Scientist: How does a binder grip a helical surface where hydrophobic side chains lie among charged and polar ones? The target is a phage head-tail connector protein from Coriobacteriales, possibly a single domain of it, and the binder is a nanobody, numbered sequentially.

Target: MALLDEVRSAVRVSDGYYDPELKTLIDAALFDMQNKGVLKEFIGDDENSYPAIVKQAIVLFAKANFGLDNDEADRFMRTYNVIVCSLLNGTGGIAGVGK

Starting binder: QVQLVESGGGLVQAGGSLRLSCAASGRTSGIFAMGWFRQAPGKEREIVGAISWISGSTYYADSVRGRVTISRDYAQNTVYLQMNSLKPEDTAVYYCAAILRFNGLSPLDEEAYDYWGQGTQVTVSS

The predicted pose of the binder on its target:
């Protein structure tokens, strides 16, 4: 299942009308993770190589930031930040987990 | 603090193809996305398409979908616009643009872009 399909499902849209916004949110999450130091091999241009926890972080980021009113946005962003922090604190991303 | 330089413009016959290049220099480590815009004589500037820098995901305006391909060389900080099946209506000045200060706007939105090149002329003859 393509990552965009996963994000569409998570934000409960079924057509491509919102794809530019959703793609932007996926890329914003990747940009944020890169700026924080997540290793490129886990967030590069091959989404099939993304660890499951990285994909989960992207989905949470999109759920938090899609739409105008989202009462659960703070909760999604807190979970996102915990995941990113875990990736950074453990091994500079995934190295400790992947071994 | 990024400079953008387009190249590859010129005169081409209808039905032909052309590849534009845009090289970014300066503080390029923070590029979020790069895009291509065009402005035909007497018309407003319009998006052609864009590419996200990390993921390589592409965005295209509906008016050009299927005839153009945007790609990038991550190591050379260069974005390309391949245009096929060119028509006289594609005649325009083509601008490269970059997003370094992500502000939540889609790469299809002209207001997302904070750096612009000087443009390259593409002319499609009958």
């Amino acid at each position: 299942m393509a990552l965009l399909d996963e994000v569409r499902s998570a934000v409960r849209v079924s057509d491509g009308y919102y794809d530019p916004e959703l793609k932007t949110l996926i890329d914003a999450a990747l940009f944020d993770m890169q700026n924080k130091g997540v290793l490129k091999e886990f967030i590069g241009d091959d989404e099939n190589s993304y660890p499951a926890i990285v994909k989960q972080a992207i989905v949470l980021f999109a759920k938090a930031n899609f739409g105008l009113d989202n009462d659960e946005a703070d909760r999604f962003m807190r979970t996102y930040n915990v995941i990113v922090c875990s990736l950074l604190n453990g091994t500079g991303g995934i190295a400790g987990v992947g071994k | 603090q990024v400079q953008l330089v387009e190249s590859g413009g010129g005169l081409v016959q209808a039905g032909g193809s052309l590849r534009l290049s845009c090289a970014a220099s300066g503080r390029t480590s923070g590029i979020f996305a790069m895009g291509w815009f065009r402005q035909a004589p007497g018309k407003e500037r319009e998006i052609v398409g864009a590419i996200s820098w990390i993921s390589g995901s592409t965005y295209y305006a509906d008016s050009v979908r299927g005839r153009v391909t945007i790609s990038r060389d991550y190591a050379q900080n260069t974005v390309y616009l391949q245009m096929n099946s060119l028509k006289p209506e594609d005649t325009a000045v083509y601008y490269c643009a970059a997003i370094l200060r992500f502000n939540g706007l889609s790469p299809l939105d002209e207001e997302a872009y904070d750096y612009w090149g000087q443009g390259t002329q593409v002319t499609v003859s009958s």

Colleague: All the structures and binding effects here are computed predictions, not laboratory measurements. At the start, binder F32, I54 and F102 pack around target F31, while binder S52, S55 and Y59 hydrogen-bond to target D27. Each mutant is compared with the reference, the best design so far.

Scientist: Would F32Y with S106A disrupt binding?

Colleague: Yes, severely, the prediction says. Binder F32 in CDR1 packs against target D27, A28 and F31, while S106 in CDR3 only grazes T24. The mutant has no reliable pose. A hydroxyl may be hard to bury at 32, but either replacement could be responsible.

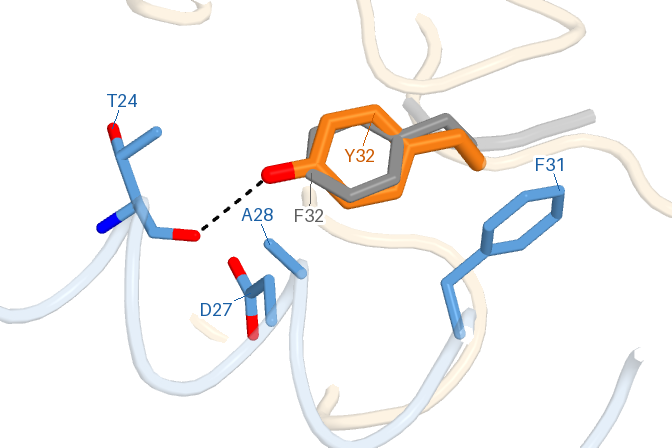
Binder F32Y beside target T24, D27, A28 and F31, with the old side chain gray, the new one orange and target residues blue. Each close-up shows one of several predicted models, with close polar atoms joined by dashes; the discussion ignores those that don't recur across predictions.

Scientist: Is S55I with P107Q affinity-enhancing, affinity-reducing or neutral?

Colleague: Strongly affinity-reducing, as modelled, with no dependable pose. Isoleucine cannot make the hydrogen bond from binder S55 in CDR2 to target D27. Glutamine replaces a rigid CDR3 proline that rests on target T24. Either loss could matter.

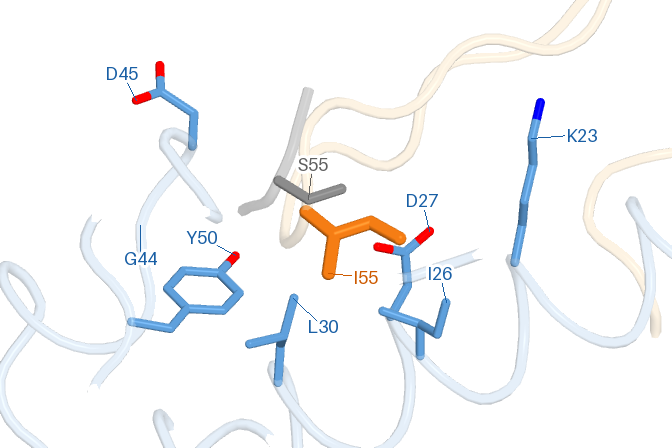
Binder S55I, laid onto the earlier pose, near target K23, I26, D27 and L30.

Scientist: How do G30N and T58A affect recognition?

Colleague: Predicted recognition is essentially the same. In CDR1, N30 packs on target F31, which glycine only brushed. In CDR2, position 58 bonds to target K23 through its backbone, so alanine can do likewise. Binder Y59 loses its bond to the target T24 backbone. Neither replacement is kept.

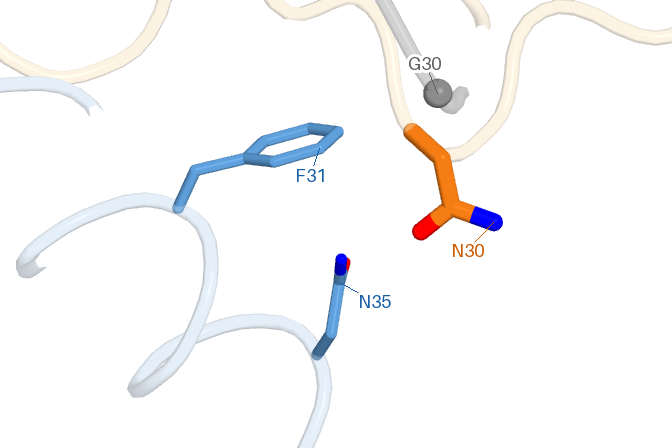
Binder G30N near target F31 and N35.

Scientist: How would binding shift with S57K and L108W?

Colleague: It is expected to weaken sharply. Binder S57 in CDR2 lies at the edge of target D27, and L108 in CDR3 packs on P20. Both replacements add bulk, which may crowd the interface, but the mutant's pose is too uncertain to tell.

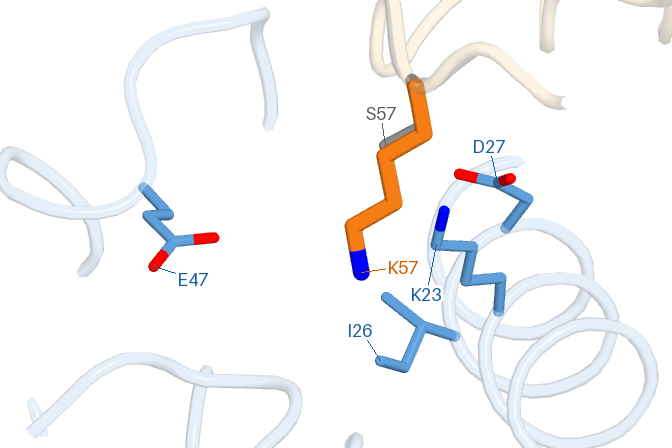
Binder S57K, laid onto the earlier pose, near target K23, I26, D27 and E47.

Scientist: Which binds more strongly, the reference or I31Y with S57K?

Colleague: The reference, by a wide predicted margin. Binder I31 in CDR1 hardly reaches target F31, and again no trustworthy pose emerges. S57K is common to both mutants and so is suspect, though never isolated. Lysine might pair with target D27, but the nearby K23 could repel it.

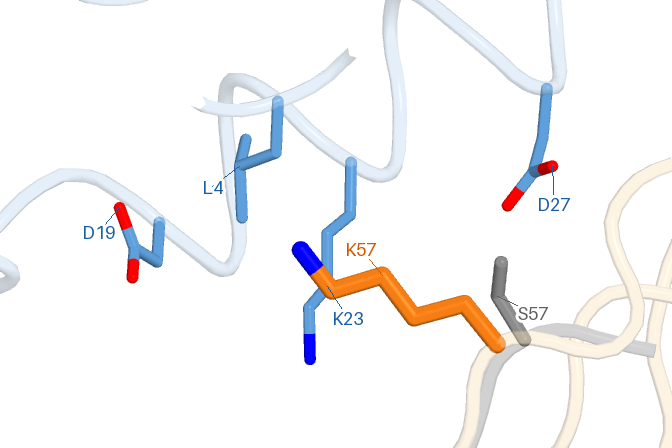
Binder S57K, laid onto the earlier pose, near target L4, D19, K23 and D27.

Scientist: Would it bind better or worse after F32Y and S52D?

Colleague: Far worse, by prediction, with no settled pose. Binder S52 in CDR2 hydrogen-bonds to target D27, so aspartate would probably set one negative charge against another. F32Y also recurs, and the two effects cannot be separated.

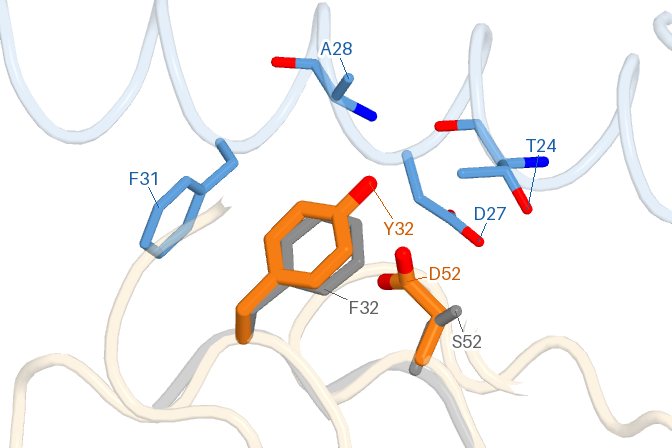
Binder F32Y and S52D, laid onto the earlier pose, with target T24, D27, A28 and F31.

Scientist: Would S106T disrupt binding?

Colleague: No, it enhances predicted binding. Where serine only skimmed target T24, threonine packs on E21. It keeps the hydroxyl and adds a methyl group, which plausibly fills a little space against the helix. This lone replacement earns the credit, and the mutant becomes the reference.

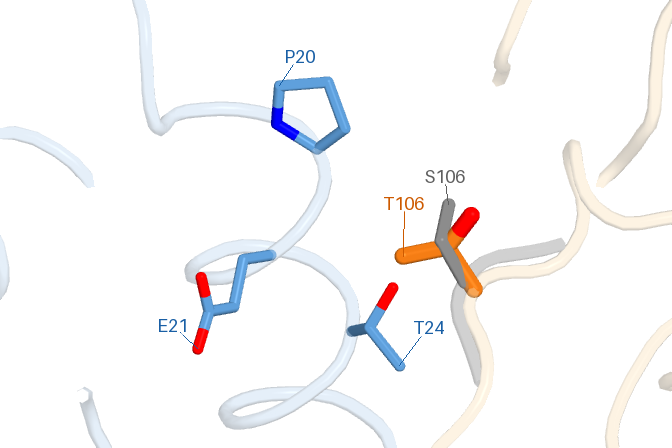
Binder S106T near target P20, E21 and T24.

Scientist: How would you classify Y59W with L100V?

Colleague: Affinity-reducing in the model. Binder Y59 in CDR2 packs on target K23 and hydrogen-bonds to D27 and the T24 backbone. Tryptophan instead bonds to the P20 backbone and lies against P20, K23 and T24. Meanwhile binder S52, I54 and Y74 lose packing on target D27, F31 and K40 respectively, so the larger ring may shift the binder. In CDR3, V100 is as marginal to target F31 as leucine was.

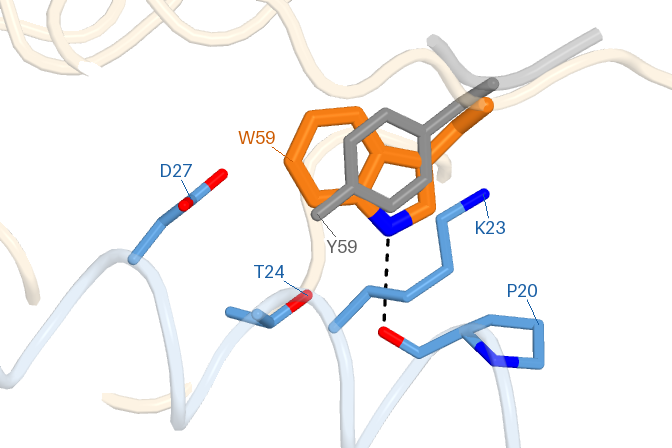
Binder Y59W beside target P20, K23, T24 and D27.

Scientist: What do Y59N and L105I do to recognition?

Colleague: Recognition is predicted to suffer. Binder N59 hydrogen-bonds to target K23 but gives up tyrosine's packing and its other bonds. In CDR3, I105 loses leucine's faint touch on target T24. A small polar residue at 59 may cover too little surface, though L105I could contribute.

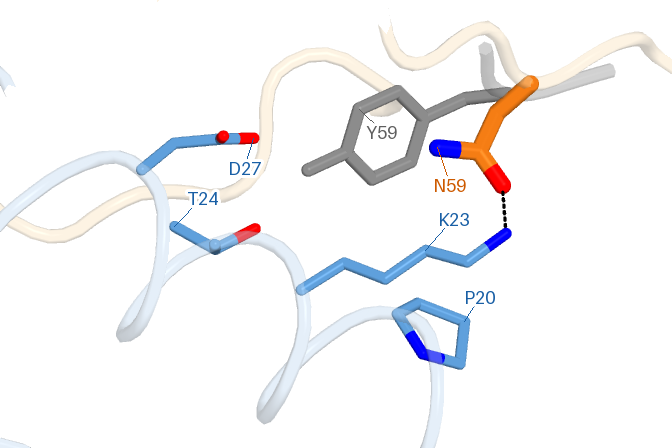
Binder Y59N beside target P20, K23, T24 and D27.

Scientist: How would binding shift with G30N and Y59L?

Colleague: It is predicted to strengthen. Binder L59 forgoes tyrosine's hydrogen bonds and packs on target P20 and K23. N30 hardly touches target F31, and binder Y74 loses its packing on K40. Leucine is the likelier cause, though it is not isolated. A proline ring and a lysine's carbon chain may suit a medium hydrophobe better than bulky tryptophan or polar asparagine. Both replacements join the reference.

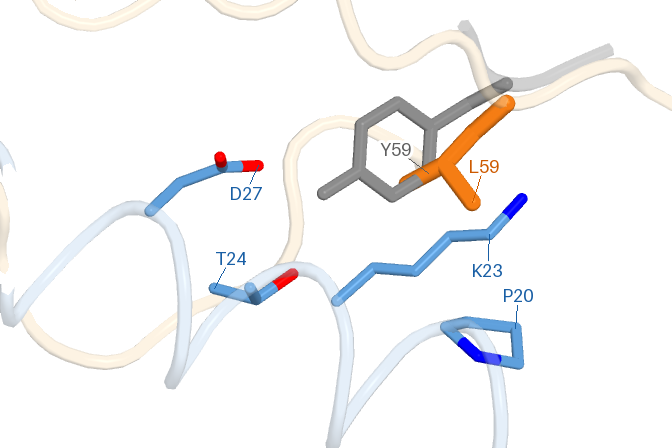
Binder Y59L beside target P20, K23, T24 and D27.

Scientist: Which binds more strongly, the reference or L100M with T106S?

Colleague: The reference is predicted to be much stronger, and the mutant has no credible pose. Returning to serine removes the methyl that probably helps binder 106 reach target E21. Yet the starting design holds a pose with serine, so methionine may share the blame, even though L100 is only at the fringe of target F31.

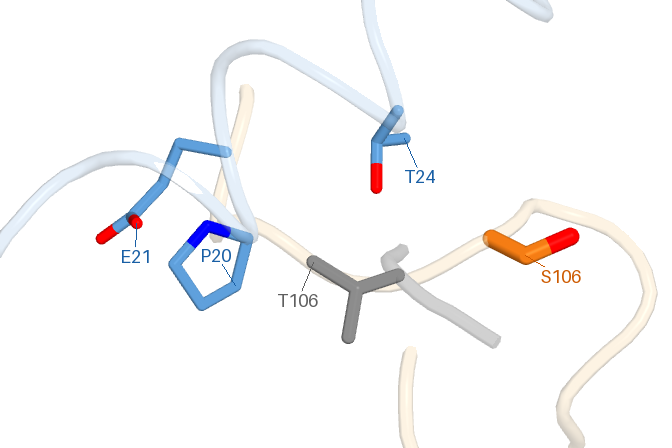
Binder T106S near target P20, E21 and T24.

Scientist: Better or worse after S52G and F102W?

Colleague: Better, as computed. Binder F102 in CDR3 packs on target T24, A28 and F31. Tryptophan keeps T24 and A28 and trades F31 for L25 and F61, suggesting that its larger ring reaches further into a hydrophobic patch. G52 loses serine's hydrogen bond and packing with target D27, which is either affordable or makes useful room. The credit cannot be divided, and both enter the reference.

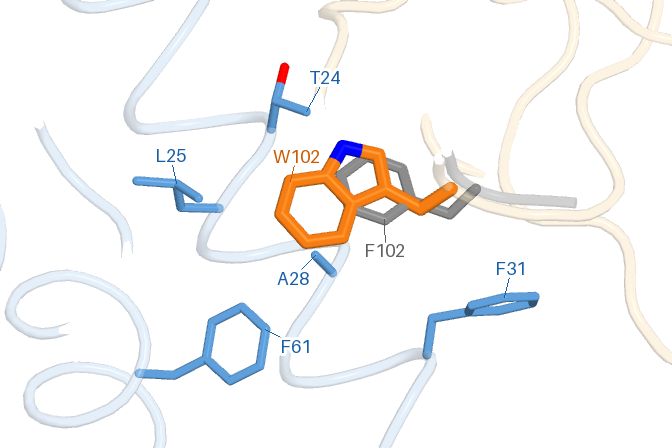
Binder F102W among target T24, L25, A28, F31 and F61.

Scientist: Would F32M with L105F disrupt binding?

Colleague: Yes, predicted binding drops steeply. Binder F32 now spans target T24, D27, A28 and F31, whereas methionine keeps only A28 and F31. Binder W102 also loses T24, which F105, like leucine, merely brushes. The flat ring at 32 may both cover the helix and support W102, although L105F could play a part.

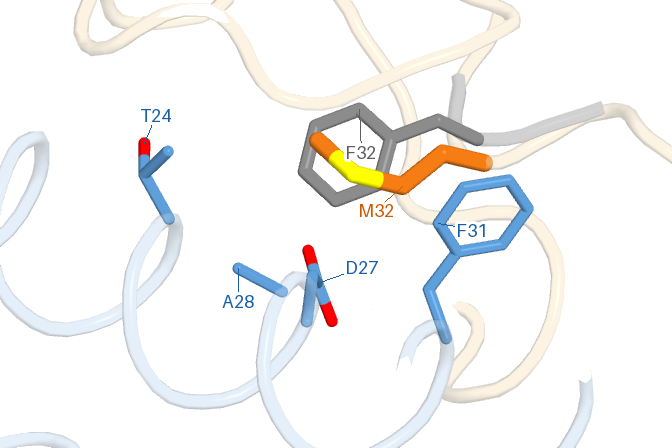
Binder F32M beside target T24, D27, A28 and F31.

Scientist: How would you classify I54F with L105E?

Colleague: Heavily affinity-reducing in the prediction, with no convincing pose. Binder I54 in CDR2 nestles against target L30, F31, Q34 and G44, where phenylalanine may be too big. Glutamate at 105 brings a charge close to target T24, on a face that already carries acids. Either could be the cause.

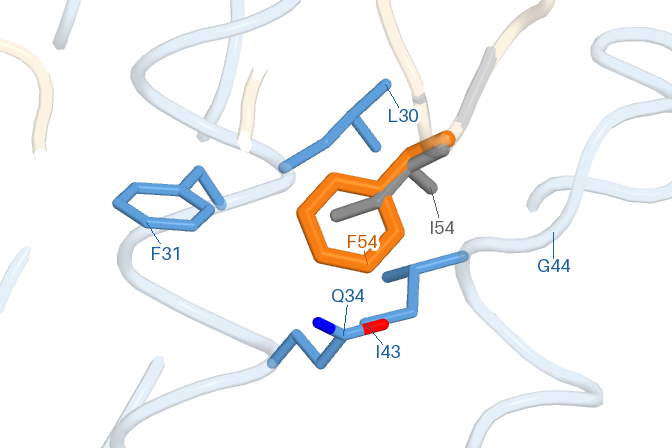
Binder I54F, laid onto the earlier pose, near target L30, F31, Q34, I43 and G44.

Scientist: What does I54P do to recognition?

Colleague: It looks essentially unchanged in the model. Proline keeps target L30 and F31, loses Q34 and G44, and picks up D27, while binder S55 gains a backbone hydrogen bond to D27. Gains and losses seem to balance, so a compact nonpolar residue can serve here. The reference keeps isoleucine.

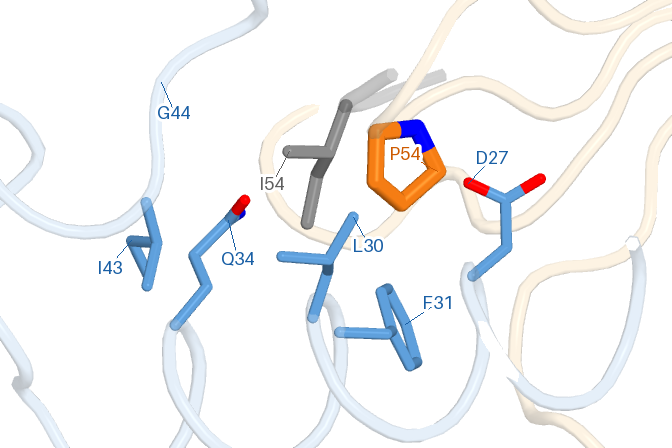
Binder I54P near target D27, L30, F31, Q34 and G44.

Scientist: How would binding shift with S29Y and L100I?

Colleague: It is not expected to shift. Binder position 29 in CDR1 scarcely meets target Q34, and position 100 scarcely meets F31, before or after. That probably explains the indifference, and the reference stands.

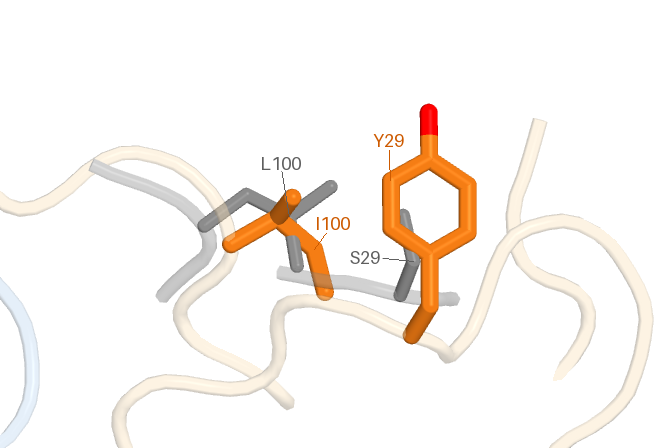
Binder L100I and S29Y, with no target residue close enough to be drawn.

Scientist: Which design is best overall?

Colleague: The one carrying G30N, S52G, Y59L, F102W and S106T. It is predicted to bind far better than the start, with a confidently modelled interface.

Final binder: QVQLVESGGGLVQAGGSLRLSCAASGRTSNIFAMGWFRQAPGKEREIVGAIGWISGSTLYADSVRGRVTISRDYAQNTVYLQMNSLKPEDTAVYYCAAILRWNGLTPLDEEAYDYWGQGTQVTVSS

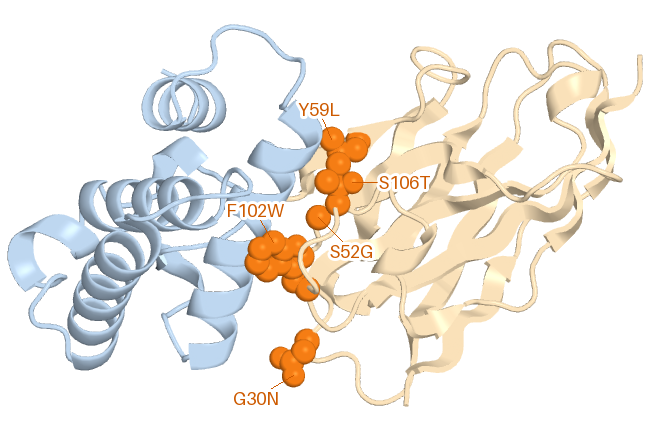
The whole final complex, with the target pale blue, the binder pale orange and side chains that differ from the start as orange spheres.

Scientist: So what does this target want from a binder?

Colleague: The predictions favor closely fitted nonpolar side chains along the helical face from target P20 to Q34. That means binder phenylalanine at 32 over target A28 and F31, tryptophan at 102 reaching L25 and F61, isoleucine or proline at 54 against L30 and F31, and leucine at 59 on P20 and K23. Threonine is preferred to serine at 106, and binder P107 and L108 rest on target T24 and P20.

The polar contacts that remain are binder S55 to target D27, the T58 backbone to K23, and, from the framework, Y74 to Q34 and the R72 salt bridge to D45. Hydrogen bonds from binder 52 and 59 appear dispensable.

The predictions argue against tyrosine or methionine at binder 32, phenylalanine at 54, tryptophan or asparagine at 59, methionine at 100, new charges at 52, 57 or 105, and disturbing S55, P107 or L108. All those warnings come from paired replacements, so each is tentative.